The target, a PD-(D/E)XK nuclease family protein from Acinetobacter, presents a site where leucines and prolines lie among acidic and other polar groups. A binder must cover the greasy patches without leaving polar neighbours cut off from water and unpaired. All structures and shifts in binding here are computed, and none has been checked by experiment.

Target sequence: MDWSDLDQNAAEAIGHSLVQKYITHIAPTQKFIGVEVRCESLILADLGIELTGIIDRIYENNEGELGIGDLKSGKNAVASDGTVKTVGHTPQMGIYTVLASHALQEPVLAPARIYGLTTGKTDKGQHVGIGEIDSPAEVLLGTEEEPGLLHHAAKLIKHGVFYGNSKSMMCHDKYCPVYHTCKFRK

The starting binder, a 63-residue miniprotein that meets the target with two helices: NKKERRREFKRFLLRKRARLEEAIEEEEESGGSDEEELRELKAMLELVNAELSVVDKAEKREQ

Predicted complex (target, then binder):
């Protein structure tokens, strides 16, 4: 008997459960206007940096403002109290927000949304949730008091490239059967 | 509302641009001793100017 066959069946069941929970509890509450939006590279020649990305979702809030959305899966994507962990995702969301503004030719000012999909082994450990990061453009651009993410970027790049490296877009079509039929983008 | 939020963002970008231009001028007047800082300031200024262009285009579409 092949143990990998049993693991595949369990993995598929987890994926189907999470997709169903996402479709039931998250997607109907969102006004998506874009899916897998490819952004042209933003080249900062003085720093030798190229910012790129594919934006999982563009949503519109009730005020008509645009925001980005990003799907994150993993064992700890959603905490047991239902909160979605946003710590550590802030740099990527800041970069993606600015890239999206150029791709759409419209400022992207609504909070960045993280759609968490917890990949627990049982139904109780399989949660979906929404986290938000306010003022995501200020992450890259800075505030009046704080320099933006690119301040000292050369030192950060020497220790590890994390601003010019496109992160994986974790909107898996194998886990989202409506992925290709999402009609929020024109 | 959306228009007010965009106007506030534009004002922020304009203030940020002014501070970056001043910081670049001050760095250049001191002899440009921190070349890495100067490159970072100029790159941020370019990014702020690009964002202002996005805002201007959005405003133009609504007129």
């Amino acid at each position: 008997m092949d143990w990998s066959d049993l693991d595949q069946n369990a993995a598929e069941a987890i994926g189907h459960s999470l997709v169903q929970k996402y479709i039931t509890h998250i997607a109907p509450t969102q006004k998506f206007i874009g899916v897998e939006v490819r952004c042209e590279s933003l080249i900062l020649a003085d720093l030798g940096i190229e910012l790129t990305g594919i934006i999982d979702r563009i949503y519109e809030n009730n005020e008509g403002e645009l925001g980005i959305g990003d799907l994150k899966s993993g064992k700890n994507a959603v905490a047991s109290d239902g909160t979605v962990k946003t710590v550590g995702h802030t740099p990527q969301m800041g970069i993606y927000t600015v890239l999206a503004s150029h791709a759409l030719q419209e400022p992207v000012l609504a909070p960045a949304r993280i759609y968490g999909l917890t990949t627990g082994k049982t139904d109780k450990g399989q949660h979906v949730g929404i986290g938000e990061i306010d003022s995501p453009a200020e992450v890259l651009l800075g505030t009046e008091e704080e320099p933006g993410l690119l301040h000292h970027a050369a030192k950060l790049i020497k220790h590890g490239v994390f601003y010019g490296n496109s992160k994986s877009m974790m909107c898996h079509d194998k886990y989202c059967p409506v992925y290709h039929t999402c009609k929020f983008r024109k | 509302n959306k228009k007010e939020r965009r106007r506030e963002f534009k004002r922020f970008l304009l203030r940020k641009r002014a501070r970056l231009e001043e910081a670049i001028e001050e760095e250049e007047e001191s002899g440009g001793s921190d070349e890495e800082e100067l490159r970072e300031l100029k790159a941020m200024l370019e990014l702020v100017n690009a964002e202002l262009s996005v805002v201007d285009k959005a405003e133009k579409r609504e007129q």

All changes are to the binder, and target residues are marked as such.

## Design 1

Problem: What do p.Lys2Arg in helix 1 and p.Glu51Ser in helix 2 do to the starting design?

Solution: Predicted binding is about the same, so the start is kept. Arg2 lacks lysine's salt bridge to target Glu106, and the short Ser51 loses hydrogen bonds to target Ser101 and His102. These links appear dispensable.

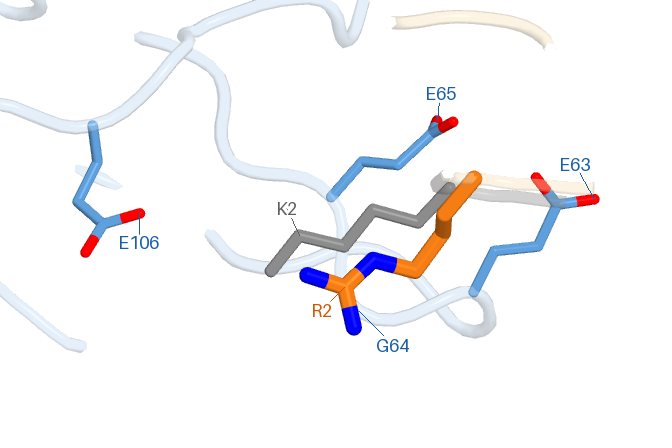
The change p.Lys2Arg near target Glu65 and Glu106, with the old side chain gray, the new one orange and target residues blue. These views use one predicted model apiece and draw its polar contacts as dashes; the discussion ignores those that don't recur across predictions.

## Design 2

Problem: How do p.Phe12Asn and p.Arg15Tyr fare in helix 1?

Solution: They leave predicted binding much as it is and are not kept. Asn12 still touches target Thr143 and hydrogen-bonds to target Glu138, while Tyr15 replaces a salt bridge to target Glu144 with packing. Gains and losses may cancel.

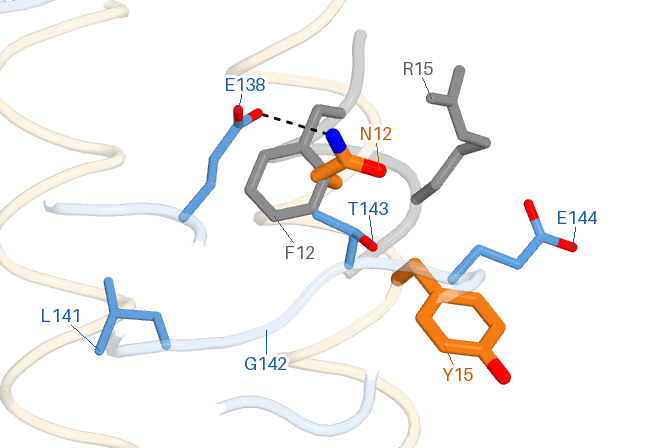
The changes p.Phe12Asn and p.Arg15Tyr near target Glu138, Thr143 and Glu144.

## Design 3

Problem: What follows from p.Leu13Asn in helix 1 with p.Val54Ala and p.Arg61Gln in helix 2?

Solution: The set is predicted to diminish binding greatly. Gln61 loses arginine's salt bridge to target Glu106 and hydrogen bond to the target Gln105 backbone. Ala54 no longer reaches target His102, and position 13 only grazes the target either way. Blame cannot be assigned to one change.

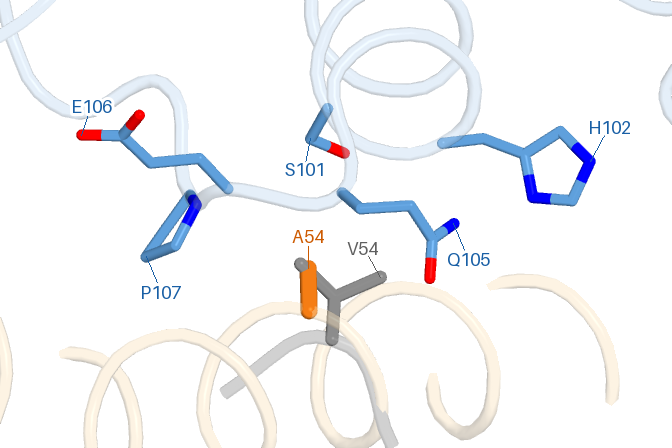
The change p.Val54Ala near target His102, Gln105 and Pro107.

## Design 4

Problem: What if helix 2 takes p.Val54Ser and p.Ala58Tyr?

Solution: Little shift in binding is predicted, and the start stays. Ser54 trades some of valine's packing for hydrogen bonds to target Ser101. The larger Tyr58 rests on target Glu106 and Pro107, perhaps compensating.

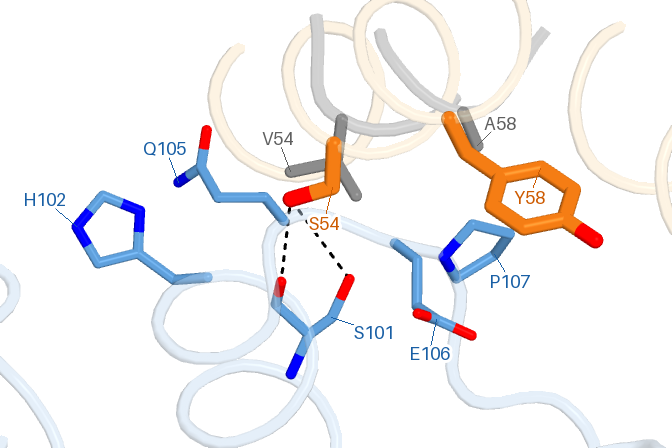
The changes p.Val54Ser and p.Ala58Tyr near target Ser101, Glu106 and Pro107.

## Design 5

Problem: What comes of p.Lys2Leu, p.Arg6Ala and p.Phe9Val in helix 1?

Solution: Binding is predicted to diminish sharply. The binder cannot be placed reliably, so its new contacts are unknown. Plausibly it misses the positive charges facing target Glu106, the ring lying against target Leu109 and Ala137, or both.

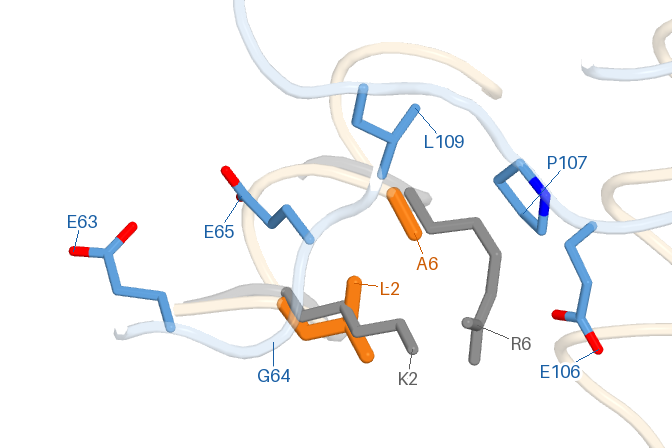
The changes p.Lys2Leu and p.Arg6Ala with target Glu65, Glu106 and Pro107.

## Design 6

Problem: How do p.Glu51Ser, p.Lys57Gln and p.Arg61Gln in helix 2 affect binding?

Solution: They are predicted to diminish it. Ser51 again loses its hydrogen bonds, Gln57 drops lysine's bond to target Gln105, and Gln61 has no lasting contact. Since design 1 tolerates Ser51, suspicion falls on the other two.

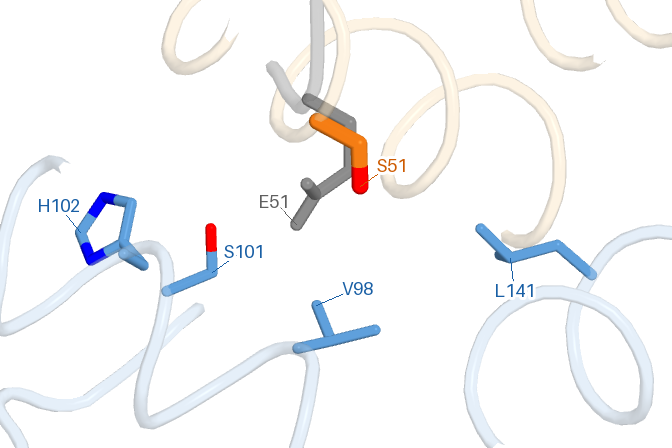
The change p.Glu51Ser near target Val98, Ser101 and His102.

## Design 7

Problem: What happens with p.Arg5Ile and p.Arg19Phe in helix 1?

Solution: This pair is predicted to diminish binding greatly. Ile5 keeps its packing but cannot form arginine's salt bridge to target Glu65 or hydrogen bond to the target Leu109 backbone. Phe19 loses hold of target Glu144. Hydrophobic groups probably serve this acidic surface poorly.

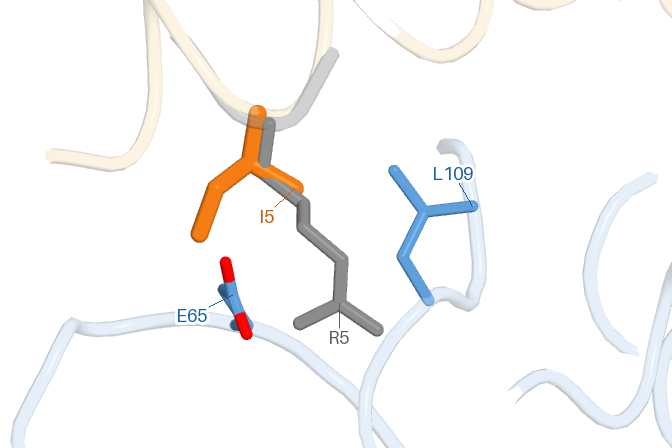
The change p.Arg5Ile near target Glu65 and Leu109.

## Design 8

Problem: How does p.Phe9Trp in helix 1 combine with p.Met44Trp and p.Lys57Gln in helix 2?

Solution: Predicted binding holds about level, so the start remains the best design so far. Trp9 retains target Leu109 and Ala137, and Trp44 extends methionine's reach to target Leu140 and Leu149. Gln57 again loses its hydrogen bond, which suggests that Arg61 is the more important loss in design 6.

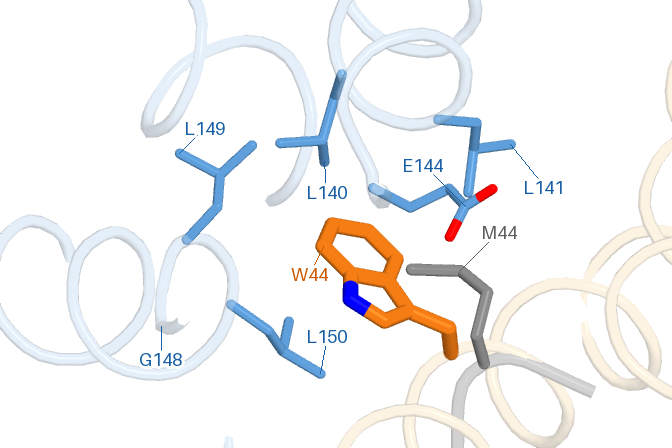
The change p.Met44Trp near target Leu140, Leu141, Leu149 and Leu150.

## Design 9

Problem: What do p.Arg39Phe and p.Met44Arg do in helix 2?

Solution: They are predicted to boost binding, and both carry forward. Where Arg39 hardly meets the target, Phe39 lies against target Leu47, Ala154, Ile157 and Lys158. Arg44 exchanges target Leu141 and Leu150 for target Pro147. Covering a new, largely nonpolar patch is the likely benefit, though neither change is tested alone.

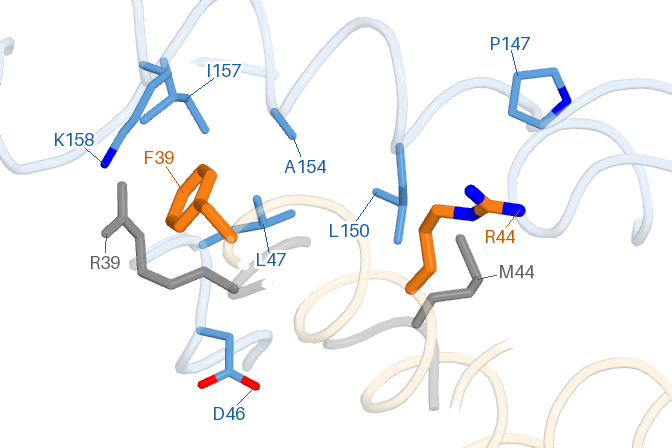
The changes p.Arg39Phe and p.Met44Arg near target Leu47, Pro147, Ala154 and Ile157.

## Design 10

Problem: Starting from design 9, how do p.Arg15Leu in helix 1 and p.Ala43Lys in helix 2 fare?

Solution: Binding is predicted to diminish. Leu15 loses the salt bridge to target Glu144, while Lys43 replaces a methyl group with a long, charged chain beside target Leu44 and Leu47. Either could be costly.

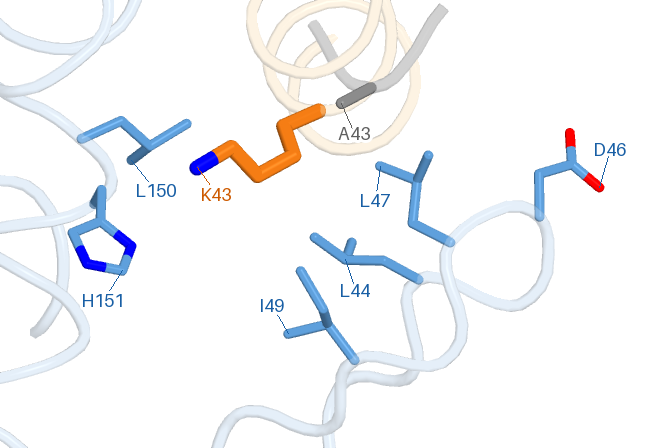
The change p.Ala43Lys near target Leu44, Asp46 and Leu47.

## Design 11

Problem: What about p.Arg19His in helix 1 and p.Arg44Val in helix 2?

Solution: Binding is predicted to stay similar, and design 9 is kept. His19 gives up the salt bridge to target Glu144, and Val44 returns to target Leu141 and Leu150. Arg19 seems replaceable, hinting that Arg5 matters more in design 7.

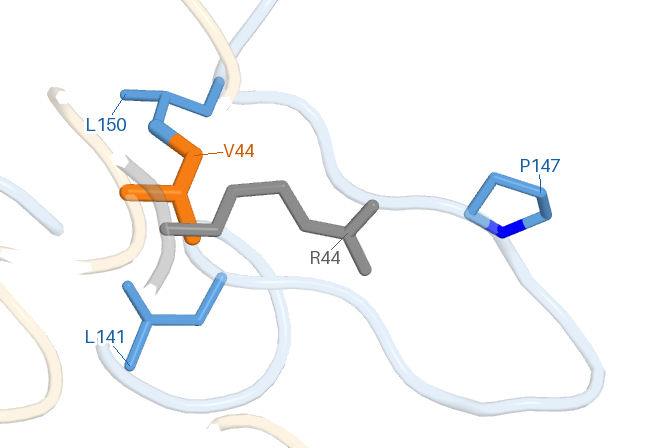
The change p.Arg44Val near target Leu141, Pro147 and Leu150.

## Design 12

Problem: What results from p.Phe9Ile in helix 1 and p.Glu46Asp in helix 2?

Solution: Together they are predicted to diminish binding steeply. Ile9 loses the ring's contacts with target Pro107 and Leu141. Binder Asp46 keeps glutamate's hydrogen bonds to the target backbone and stays near the like charge of target Asp46. The missing ring is a plausible cause, consistent with designs 5 and 8, but the shorter acid may contribute.

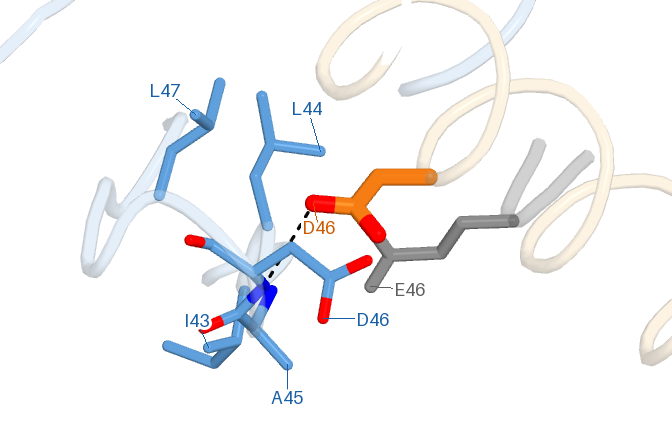
The change p.Glu46Asp near target Leu44, Ala45 and Asp46.

## Design 13

Problem: What if helix 2 carries p.Glu36Ala and p.Leu47Arg?

Solution: Predicted binding diminishes greatly. Ala36 loses a hydrogen bond to target His159. Arg47 gains one to target His102 but sits among target Leu140, Leu141 and Leu150, where burying a charge probably costs more than the bond repays.

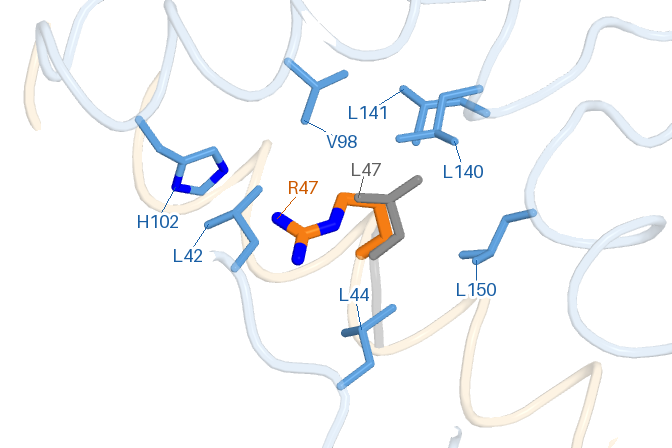
The change p.Leu47Arg near target His102, Leu140, Leu141 and Leu150.

## Design 14

Problem: How do p.Lys42Met and p.Val48Ala fare in helix 2?

Solution: They are predicted to diminish binding by a wide margin. Lys42 only brushes target Asp46, as Val48 does target Leu141, and neither replacement holds a contact. Such small losses do not explain the result.

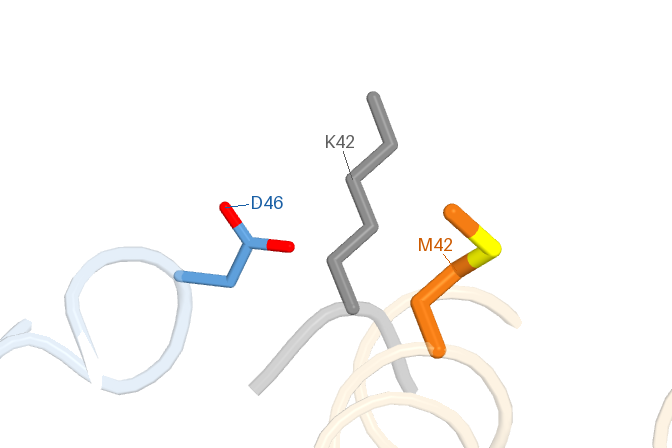
The change p.Lys42Met with target Asp46.

## Design 15

Problem: What follows from p.Phe12Leu in helix 1 with p.Ala50Ile and p.Ala58Leu in helix 2?

Solution: Binding is predicted to diminish greatly. Leu12 loses target Leu141 and Thr143, although Ile50 gains target Leu42 and Leu44, and Leu58 adds target Pro107. Positions 12 and 58 accept other residues in earlier designs, so branched Ile50 may fit poorly, but the contacts do not settle this.

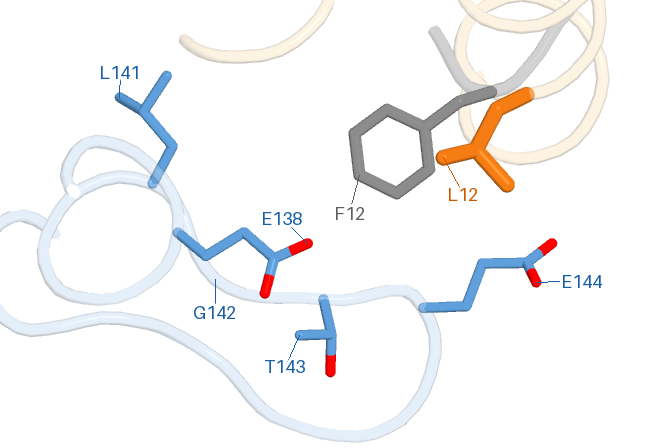
The change p.Phe12Leu near target Leu141, Thr143 and Glu144.

## Design 16

Problem: What comes of p.Lys16Leu in helix 1 with p.Ala50Asn and p.Glu51Gln in helix 2?

Solution: The set is predicted to boost binding over design 9 and is kept. Leu16 packs against target Leu141 and Thr143, replacing lysine's hydrogen bonds to their backbone. Asn50 touches target Leu42 and takes over the hydrogen bond to target His102, while Gln51 keeps that to target Ser101 and meets target Val98. Covering this surface with fewer charges may ease the removal of water, though no single change can be credited.

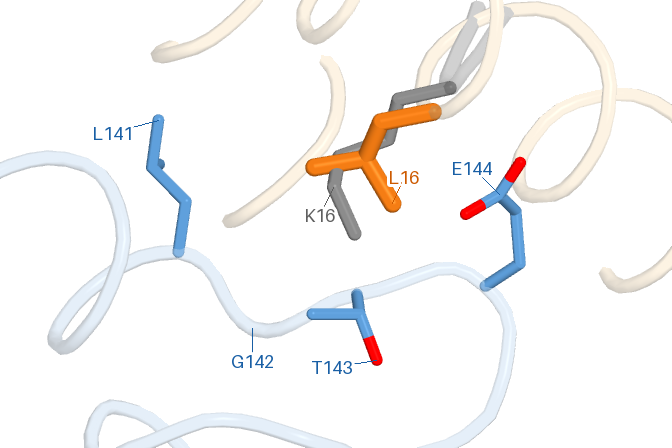
The change p.Lys16Leu near target Leu141 and Thr143.

## What the predictions favor

Design 16 is the overall best, with predicted binding far above the start. It carries p.Lys16Leu, p.Arg39Phe, p.Met44Arg, p.Ala50Asn and p.Glu51Gln.

Its sequence: NKKERRREFKRFLLRLRARLEEAIEEEEESGGSDEEELFELKARLELVNNQLSVVDKAEKREQ

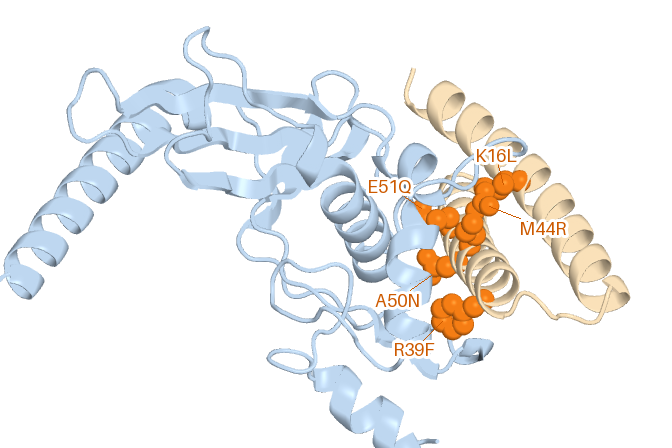
The whole final complex, with the target pale blue, the binder pale orange and side chains that differ from the start as orange spheres.

Because the changes come in groups, each preference is an inference. The predictions favor aromatic rings at binder position 9, against target Leu109 and Ala137, and at position 39, against target Leu47 and Ala154. Between these they favor leucines at 16 and 47 on target Leu141, and neutral amides at 50 and 51 facing target His102 and Ser101. Arginines at 5 and 61 suit target Glu65 and Glu106, while position 44 accepts varied side chains.

The predictions disfavor valine or isoleucine at 9, positive charge at 43 or 47 among the target's leucines, and removing Arg5 or Arg61. They also advise caution with Lys42 and Val48, whose joint replacement is costly despite their light contacts.